# Minibinder design against a DUF3052 family protein

The target is a DUF3052 family protein from Actinomycetota, possibly a single domain of it.

Target sequence: MFVTERVRLERRLARLVAAIEPDGMIWVAWPKKAARVPTDVTEDVVRELALAAGVVDVKVCAIDATWSGLKLVVRVADRRR

Starting binder: SEYEEEYEKKMKEFKEEHKDDPKMRKLAKKALEKAFKILGNPKAFEKLLKKVKKINKLLAQMIELMLKAKENGVFVFQNPGLQ

This is the structural model for those sequences.
Amino acid sequence: MFVTERVRLERRLARLVAAIEPDGMIWVAWPKKAARVPTDVTEDVVRELALAAGVVDVKVCAIDATWSGLKLVVRVADRRR
Amino acid sequence: SEYEEEYEKKMKEFKEEHKDDPKMRKLAKKALEKAFKILGNPKAFEKLLKKVKKINKLLAQMIELMLKAKENGVFVFQNPGLQ
Repeated sequence: MFVTERVRLERRLARLVAAIEPDGMIWVAWPKKAARVPTDVTEDVVRELALAAGVVDVKVCAIDATWSGLKLVVRVADRRR
Repeated sequence: SEYEEEYEKKMKEFKEEHKDDPKMRKLAKKALEKAFKILGNPKAFEKLLKKVKKINKLLAQMIELMLKAKENGVFVFQNPGLQ
């Protein structure tokens, strides 16, 4: 079975969203393009996977010179317990 | 990464251990969010970790796992809610 970083992120995100409390949050970190780390995960990929999983981005966070982070939360309309 | 899996396991343990302790859950939310935001600042991170170690061993272990996961690529974590 072959698994990429994108597929791993997708699966993990889906699992976390299923278990998340309505006012909880998820943080995702990935390397910036300038870091030249081999990965198939970019900011656009993270946003795409988040939308598909039912969470929305609320804040981009610069962790350091080589890493970006994104804060994800459950959509307000979906916060029903 | 295996660090993310271990983090999730410890989060489950933390939530069960503190299910009747909303004060500790609120503290954990703040500490984990702070730790994530300062992962790129070793001095601030070490100071936070040192403080948290005195408060809750499991929470400190989760913070340590964030740093390890950062060293190994793309990573994702859950923060607990306040409800």

Every structure and outcome here is a computed prediction, and none is a laboratory measurement.

Trial 1. The binder takes G40->N and F77->W. G40 grazes target I63 and D64, while F77, in the binder's strand, makes a backbone hydrogen bond with target W27. Predicted affinity decreases sharply, and no reliable pose emerges. The larger ring may crowd the strand pairing, or the loop may need glycine's flexibility.

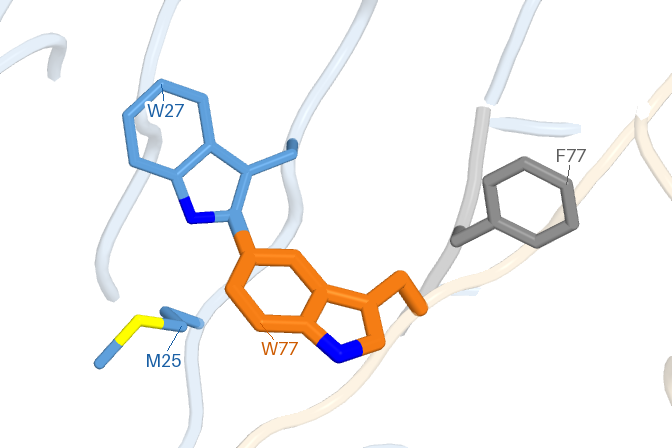
F77->W beside target M25 and W27, with the old side chain gray, the new one orange and target residues blue. These views use one predicted model apiece and draw its polar contacts as dashes; the description keeps to bonds found in a majority of the models.

Trial 2. E4->G and F77->Y alter the first helix and the strand. E4 forms salt bridges with target R8 and R12, and F77 pairs with target W27. The variant is a far poorer predicted binder, with no dependable placement. Glycine gives up the charge and tends to destabilize helices, so tyrosine is not necessarily to blame.

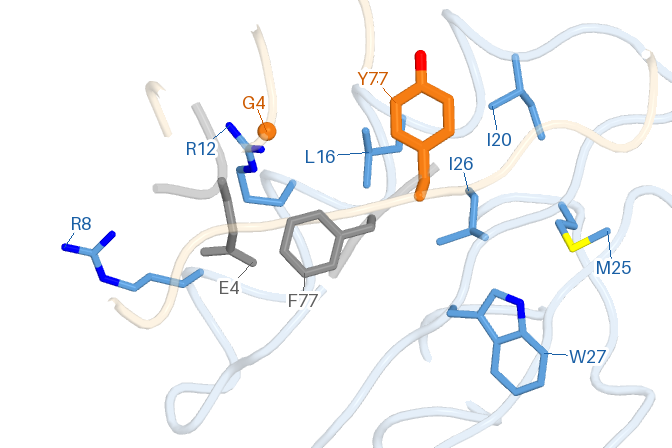
F77->Y and E4->G, with target R8, R12, L16 and W27.

Trial 3. Three substitutions fall in the first helix: E4->K, E8->T and K15->F. E4 bridges to target R8 and R12, E8 bridges to target R15 and rests on L16, and K15 brushes target E21. The design underperforms badly in silico and finds no convincing pose. Replacing two acids, one with a base, probably spoils the match to the target's arginines.

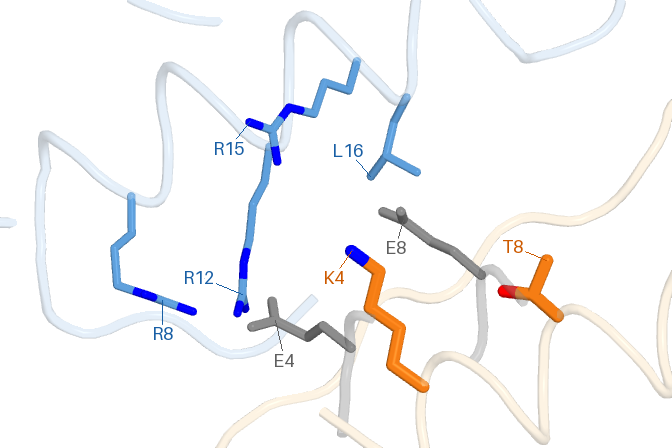
E4->K and E8->T near target R8, R12, R15 and L16.

Trial 4. K37->E and F77->I are tried together. K37, in the second helix, sits near the like charge of target K59, and F77 pairs with the backbone of target W27. Predicted affinity increases, and this design becomes the incumbent. E37 forms salt bridges with target K59 and K71, while I77 keeps the backbone bond and adds packing against W27. Turning repulsion into attraction plausibly helps, as may a branched residue suited to strands, but neither is tested alone.

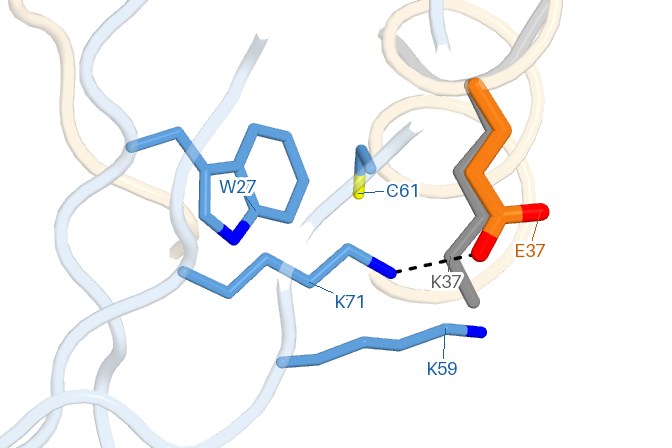
K37->E with target W27, K59, C61 and K71.

Trial 5. The substitutions are E4->V, F36->W and K70->Q. E4 bridges to target R8 and R12, F36 lies across target W27, A29, C61, I63 and G69, and K70 bridges to target D64 beside W67. The result is expected to be a weaker binder than the incumbent. W36 covers much the same patch, trading C61 for V28, but V4 and Q70 lose their salt bridges, which may account for the decline.

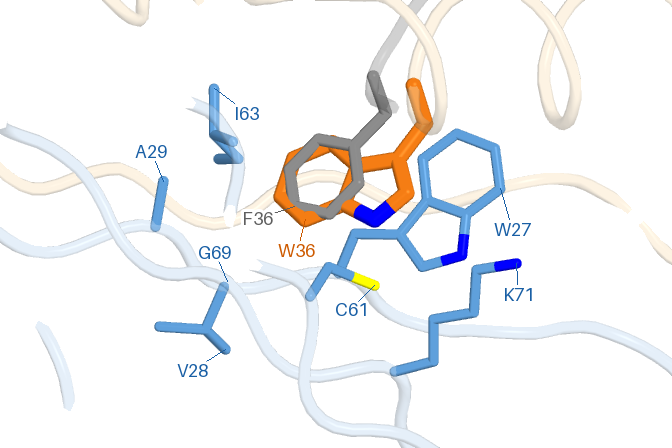
F36->W among target W27, V28, A29, C61 and I63.

Trial 6. E5->M accompanies L32->Y. Binder E5 forms salt bridges with target R12 and R15, and L32 leans on target W27 from the second helix. Predicted affinity decreases steeply, leaving no trustworthy pose. Methionine cannot pair with arginine as an acid does, and tyrosine may be too bulky beside W27.

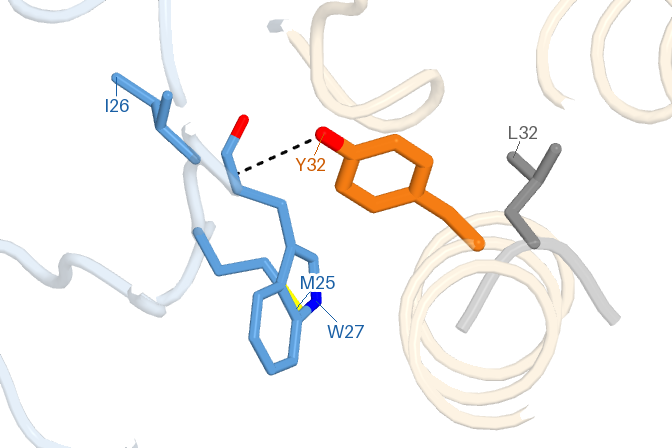
L32->Y near target M25, I26 and W27.

Trial 7. This trial combines L39->R and N72->D. Loop residue L39 only skims target I63, and N72, in the fourth helix, has no consistent contact. The variant is a much poorer predicted binder. R39 settles against I63, and D72 lightly meets target E5, a like charge. Binder E5 loses its bridge to target R15, and F36 and F75 lose some packing, suggesting a disturbance beyond the substituted sites.

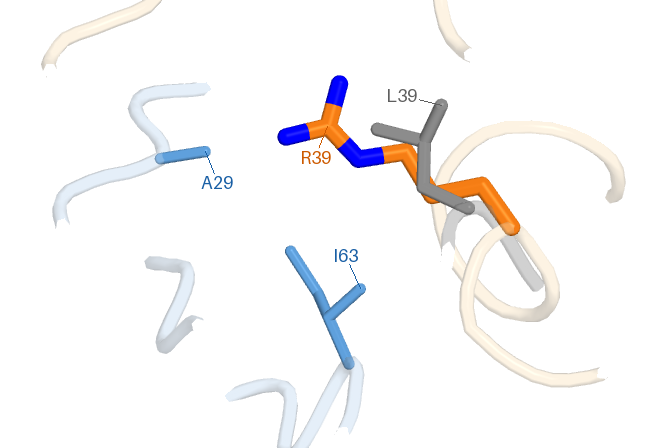
L39->R beside target A29 and I63.

Trial 8. I77->V is paired with G81->L. I77 bonds to and packs against target W27, while G81, in the terminal loop, lies lightly against target E21, D23 and G24. The design is expected to be a far weaker binder, and its placement is uncertain. Valine may offer too little packing, or leucine may forbid a backbone shape that glycine allows.

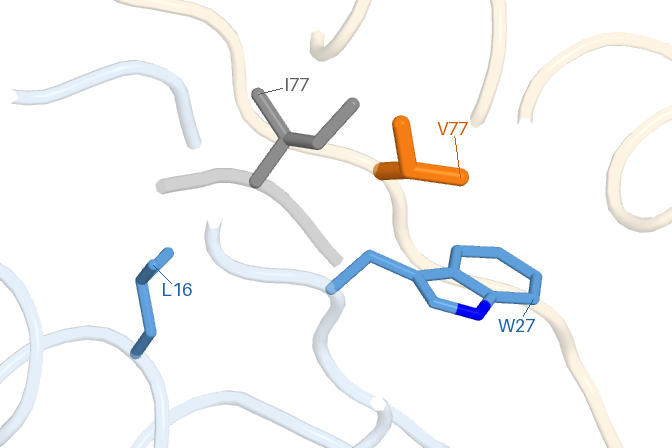
I77->V with target L16 and W27.

Trial 9. Two conservative substitutions are made, E4->D and L32->M. E4 reaches target R8 and R12, and L32 rests on target W27. The pair underperforms the incumbent by a wide margin in silico. D4 bridges only to R12, M32 makes no lasting contact, and binder E37 loses its bridge to target K71. Side-chain reach and shape seem to matter even when charge and hydrophobicity are preserved.

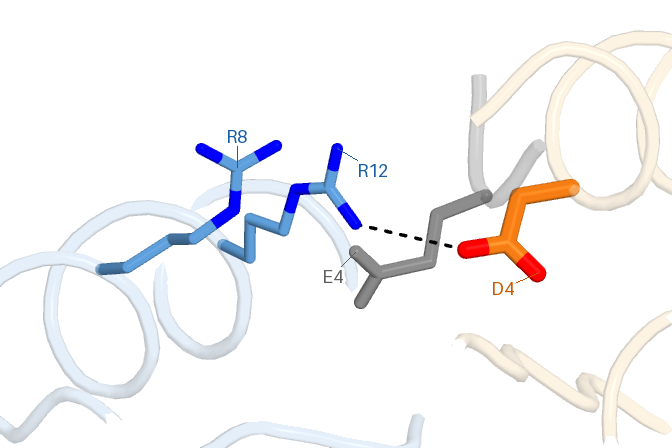
E4->D facing target R8 and R12.

Trial 10. E4->Q comes with M66->R. E4 pairs with target R8 and R12, and M66, in the fourth helix, just reaches target W27. Predicted affinity decreases greatly, and no credible complex forms. Glutamine keeps glutamate's size without its charge, while arginine may sit badly at a largely hydrophobic site.

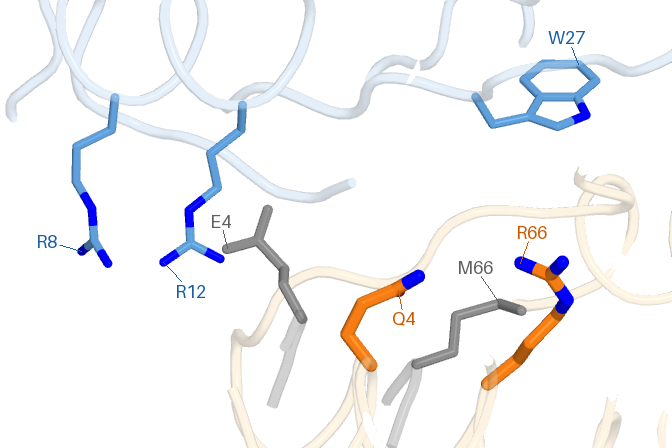
E4->Q and M66->R, with target R8, R12 and W27.

Trial 11. The binder receives E4->R, F75->H and I77->K. E4 bridges to target R8 and R12, while F75 and I77 both bond to and pack against the target's strand, at A29 and W27 respectively. This is a far poorer predicted binder, without a settled pose. Arginine facing arginines and polar groups on a hydrophobic strand are both likely liabilities.

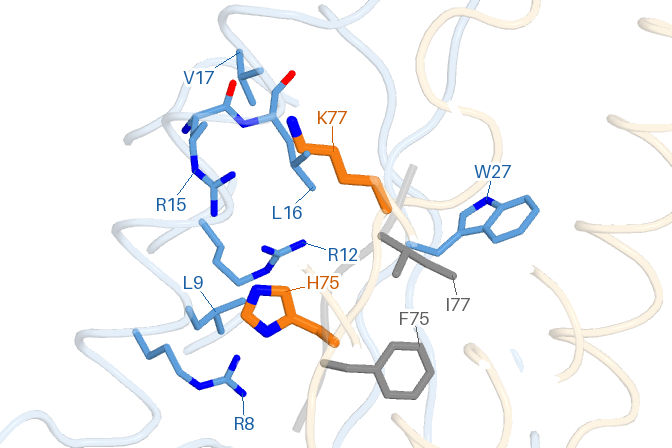
F75->H and I77->K laid onto the incumbent's pose, with target R12, L16 and W27.

Trial 12. L39->P and L82->V change two loops. L39 grazes target I63, and L82 makes a backbone hydrogen bond to target D23. The variant underperforms in silico. V82 keeps that bond, while P39 and neighboring G40 engage target D64, and binder K70 loses both D64 and W67. Proline may reshape the loop at K70's expense.

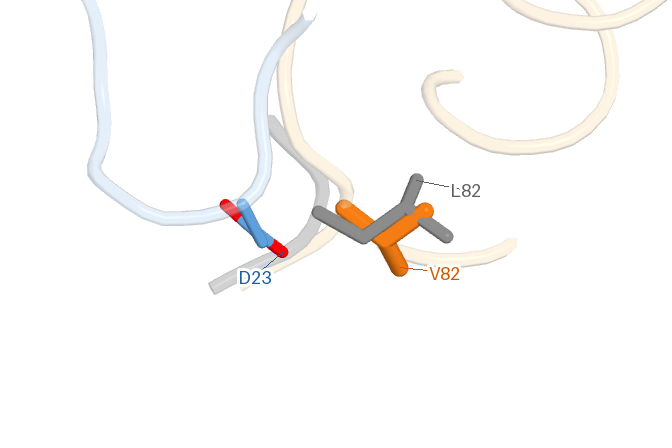
L82->V beside target D23.

Trial 13. The substitutions are E5->M, F36->A and P80->K. Binder E5 bridges to target R12 and R15, F36 covers the patch around target W27 and I63, and P80 skims target E21 and G24. Predicted affinity decreases drastically, with no reliable pose. Alanine probably leaves the hydrophobic patch uncovered, although E5->M also features in the heavy loss of trial 6.

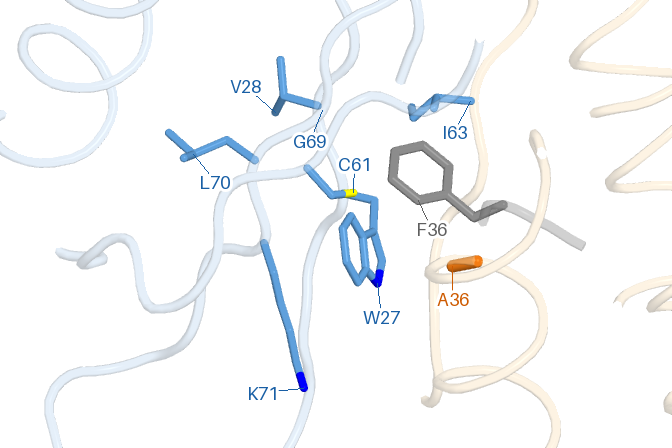
F36->A with target W27, C61, I63, G69 and K71.

Trial 14. K15->L is combined with L82->I. K15 forms a salt bridge with target E21, and L82 bonds through its backbone to target D23. Predicted affinity is essentially unchanged, so the incumbent stays. L15 makes no regular contact, and I82 keeps the backbone bond. The K15 bridge appears dispensable, and the contact at 82 seems to depend little on the side chain.

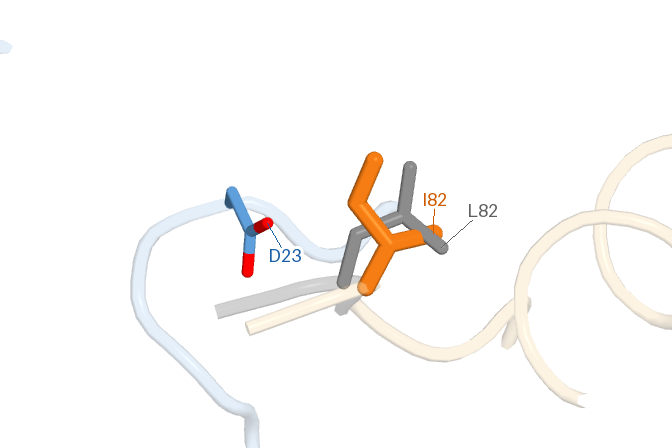
L82->I beside target D23.

Trial 15. V74->G and V76->A trim two valines. V74, just before the strand, packs against target E5, W30 and V41, and V76 against target L9, R12, L16 and V28. The design is expected to be a much weaker binder. The pose shifts, and neither new residue holds a contact. Shrinking both together probably leaves this end of the strand unanchored.

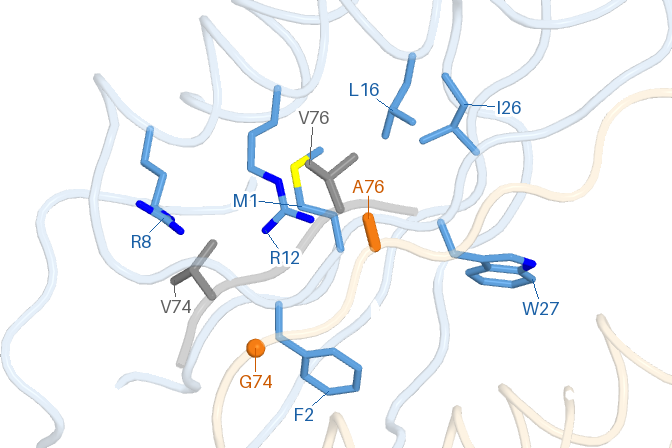
V76->A and V74->G, with target F2, R8, R12 and L16.

Trial 16. I55->K is tried with V76->A. I55, in the third helix, has no stable target contact, while V76 packs against target L9, R12, L16 and V28. The variant outperforms the incumbent in silico and replaces it. K55 stays clear of the target, A76 retains packing and a backbone hydrogen bond with R12, and binder Q78 now meets target I20. These contacts do not clearly explain the gain, but alanine's acceptability here points to V74->G, or the double truncation, as the problem in trial 15.

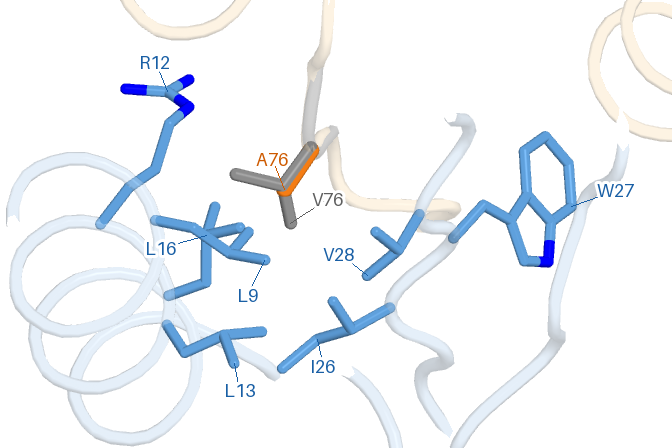
V76->A among target L9, R12, L13, L16 and V28.

Trial 17. E8->Y and V74->W introduce two aromatic rings. E8 rests on target L16, and V74 sits against target E5, W30 and V41. Predicted affinity decreases markedly, and the binder cannot be placed with confidence. Tryptophan may overfill the valine's site, while tyrosine removes an acid near the target's arginines.

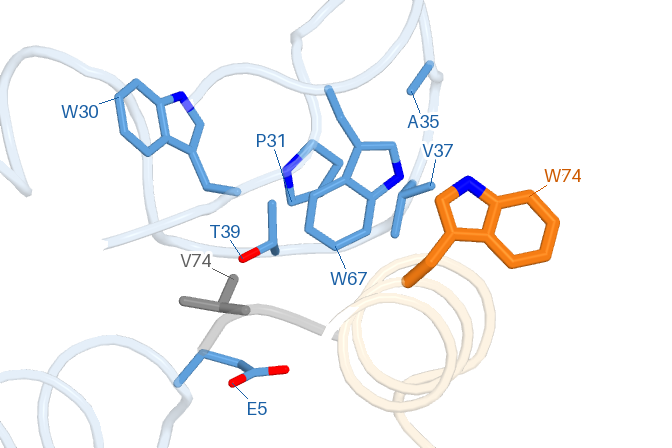
V74->W laid onto the incumbent's pose, with target E5, W30, P31 and W67.

Trial 18. The binder takes N41->K, Q78->F and P80->L. N41, in a loop, has no persistent contact, strand residue Q78 touches target I20, and P80 skims target E21 and G24. The result is a better predicted binder and becomes the incumbent. F78 packs against target L16, I20 and I26, while K41 and L80 engage the target no more than their predecessors. Filling that hydrophobic patch is the likeliest explanation, though Q78->F is not isolated.

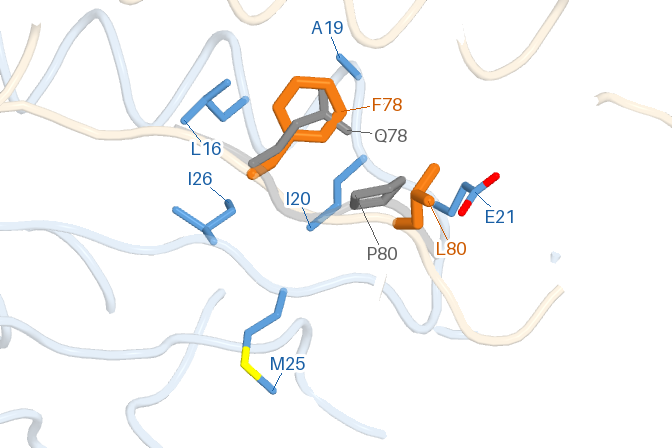
Q78->F and P80->L, with target L16, I20, E21 and I26.

The best design overall is that of trial 18, carrying K37->E, N41->K, I55->K, V76->A, F77->I, Q78->F and P80->L. It has a confidently modelled interface and is a far better predicted binder than the start.

Final binder: SEYEEEYEKKMKEFKEEHKDDPKMRKLAKKALEKAFEILGKPKAFEKLLKKVKKKNKLLAQMIELMLKAKENGVFAIFNLGLQ

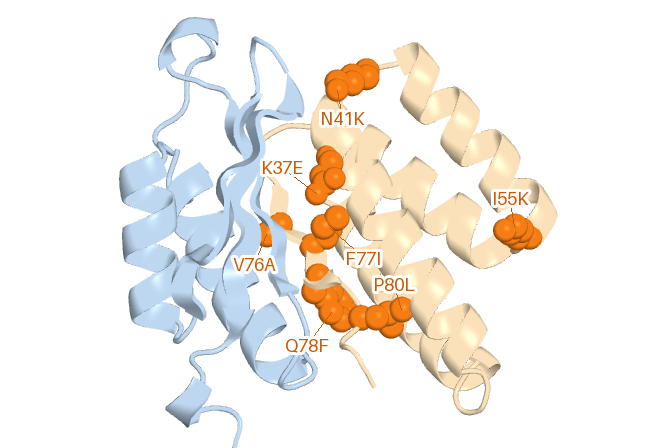
The final complex, with the target pale blue, the binder pale orange and side chains that differ from the start as orange spheres.

The predictions favor a binder strand that pairs through F75, I77 and N79 with target A29, W27 and M25. Along and beside it they favor fitted hydrophobic side chains: valine at 74, phenylalanine at 75, isoleucine at 77 and phenylalanine at 78, with alanine sufficient at 76. From the second helix, L32 and F36 cover the surface around target W27.

Around this core, the predictions favor complementary charges: glutamates at binder positions 4, 5 and 8 toward the target's arginine-rich helix, E33 and E37 toward target K71 and K59, and K70 toward target D64. Binder positions 15 and 82 look more tolerant.

Every variant that replaces binder E4, E5, E8, L32, F36, L39 or V74 is predicted to bind more weakly, as are those with polar groups or larger rings at 77. Because substitutions always come in groups, these are changes to avoid provisionally, with the repeated losses at E4 giving the firmest warning.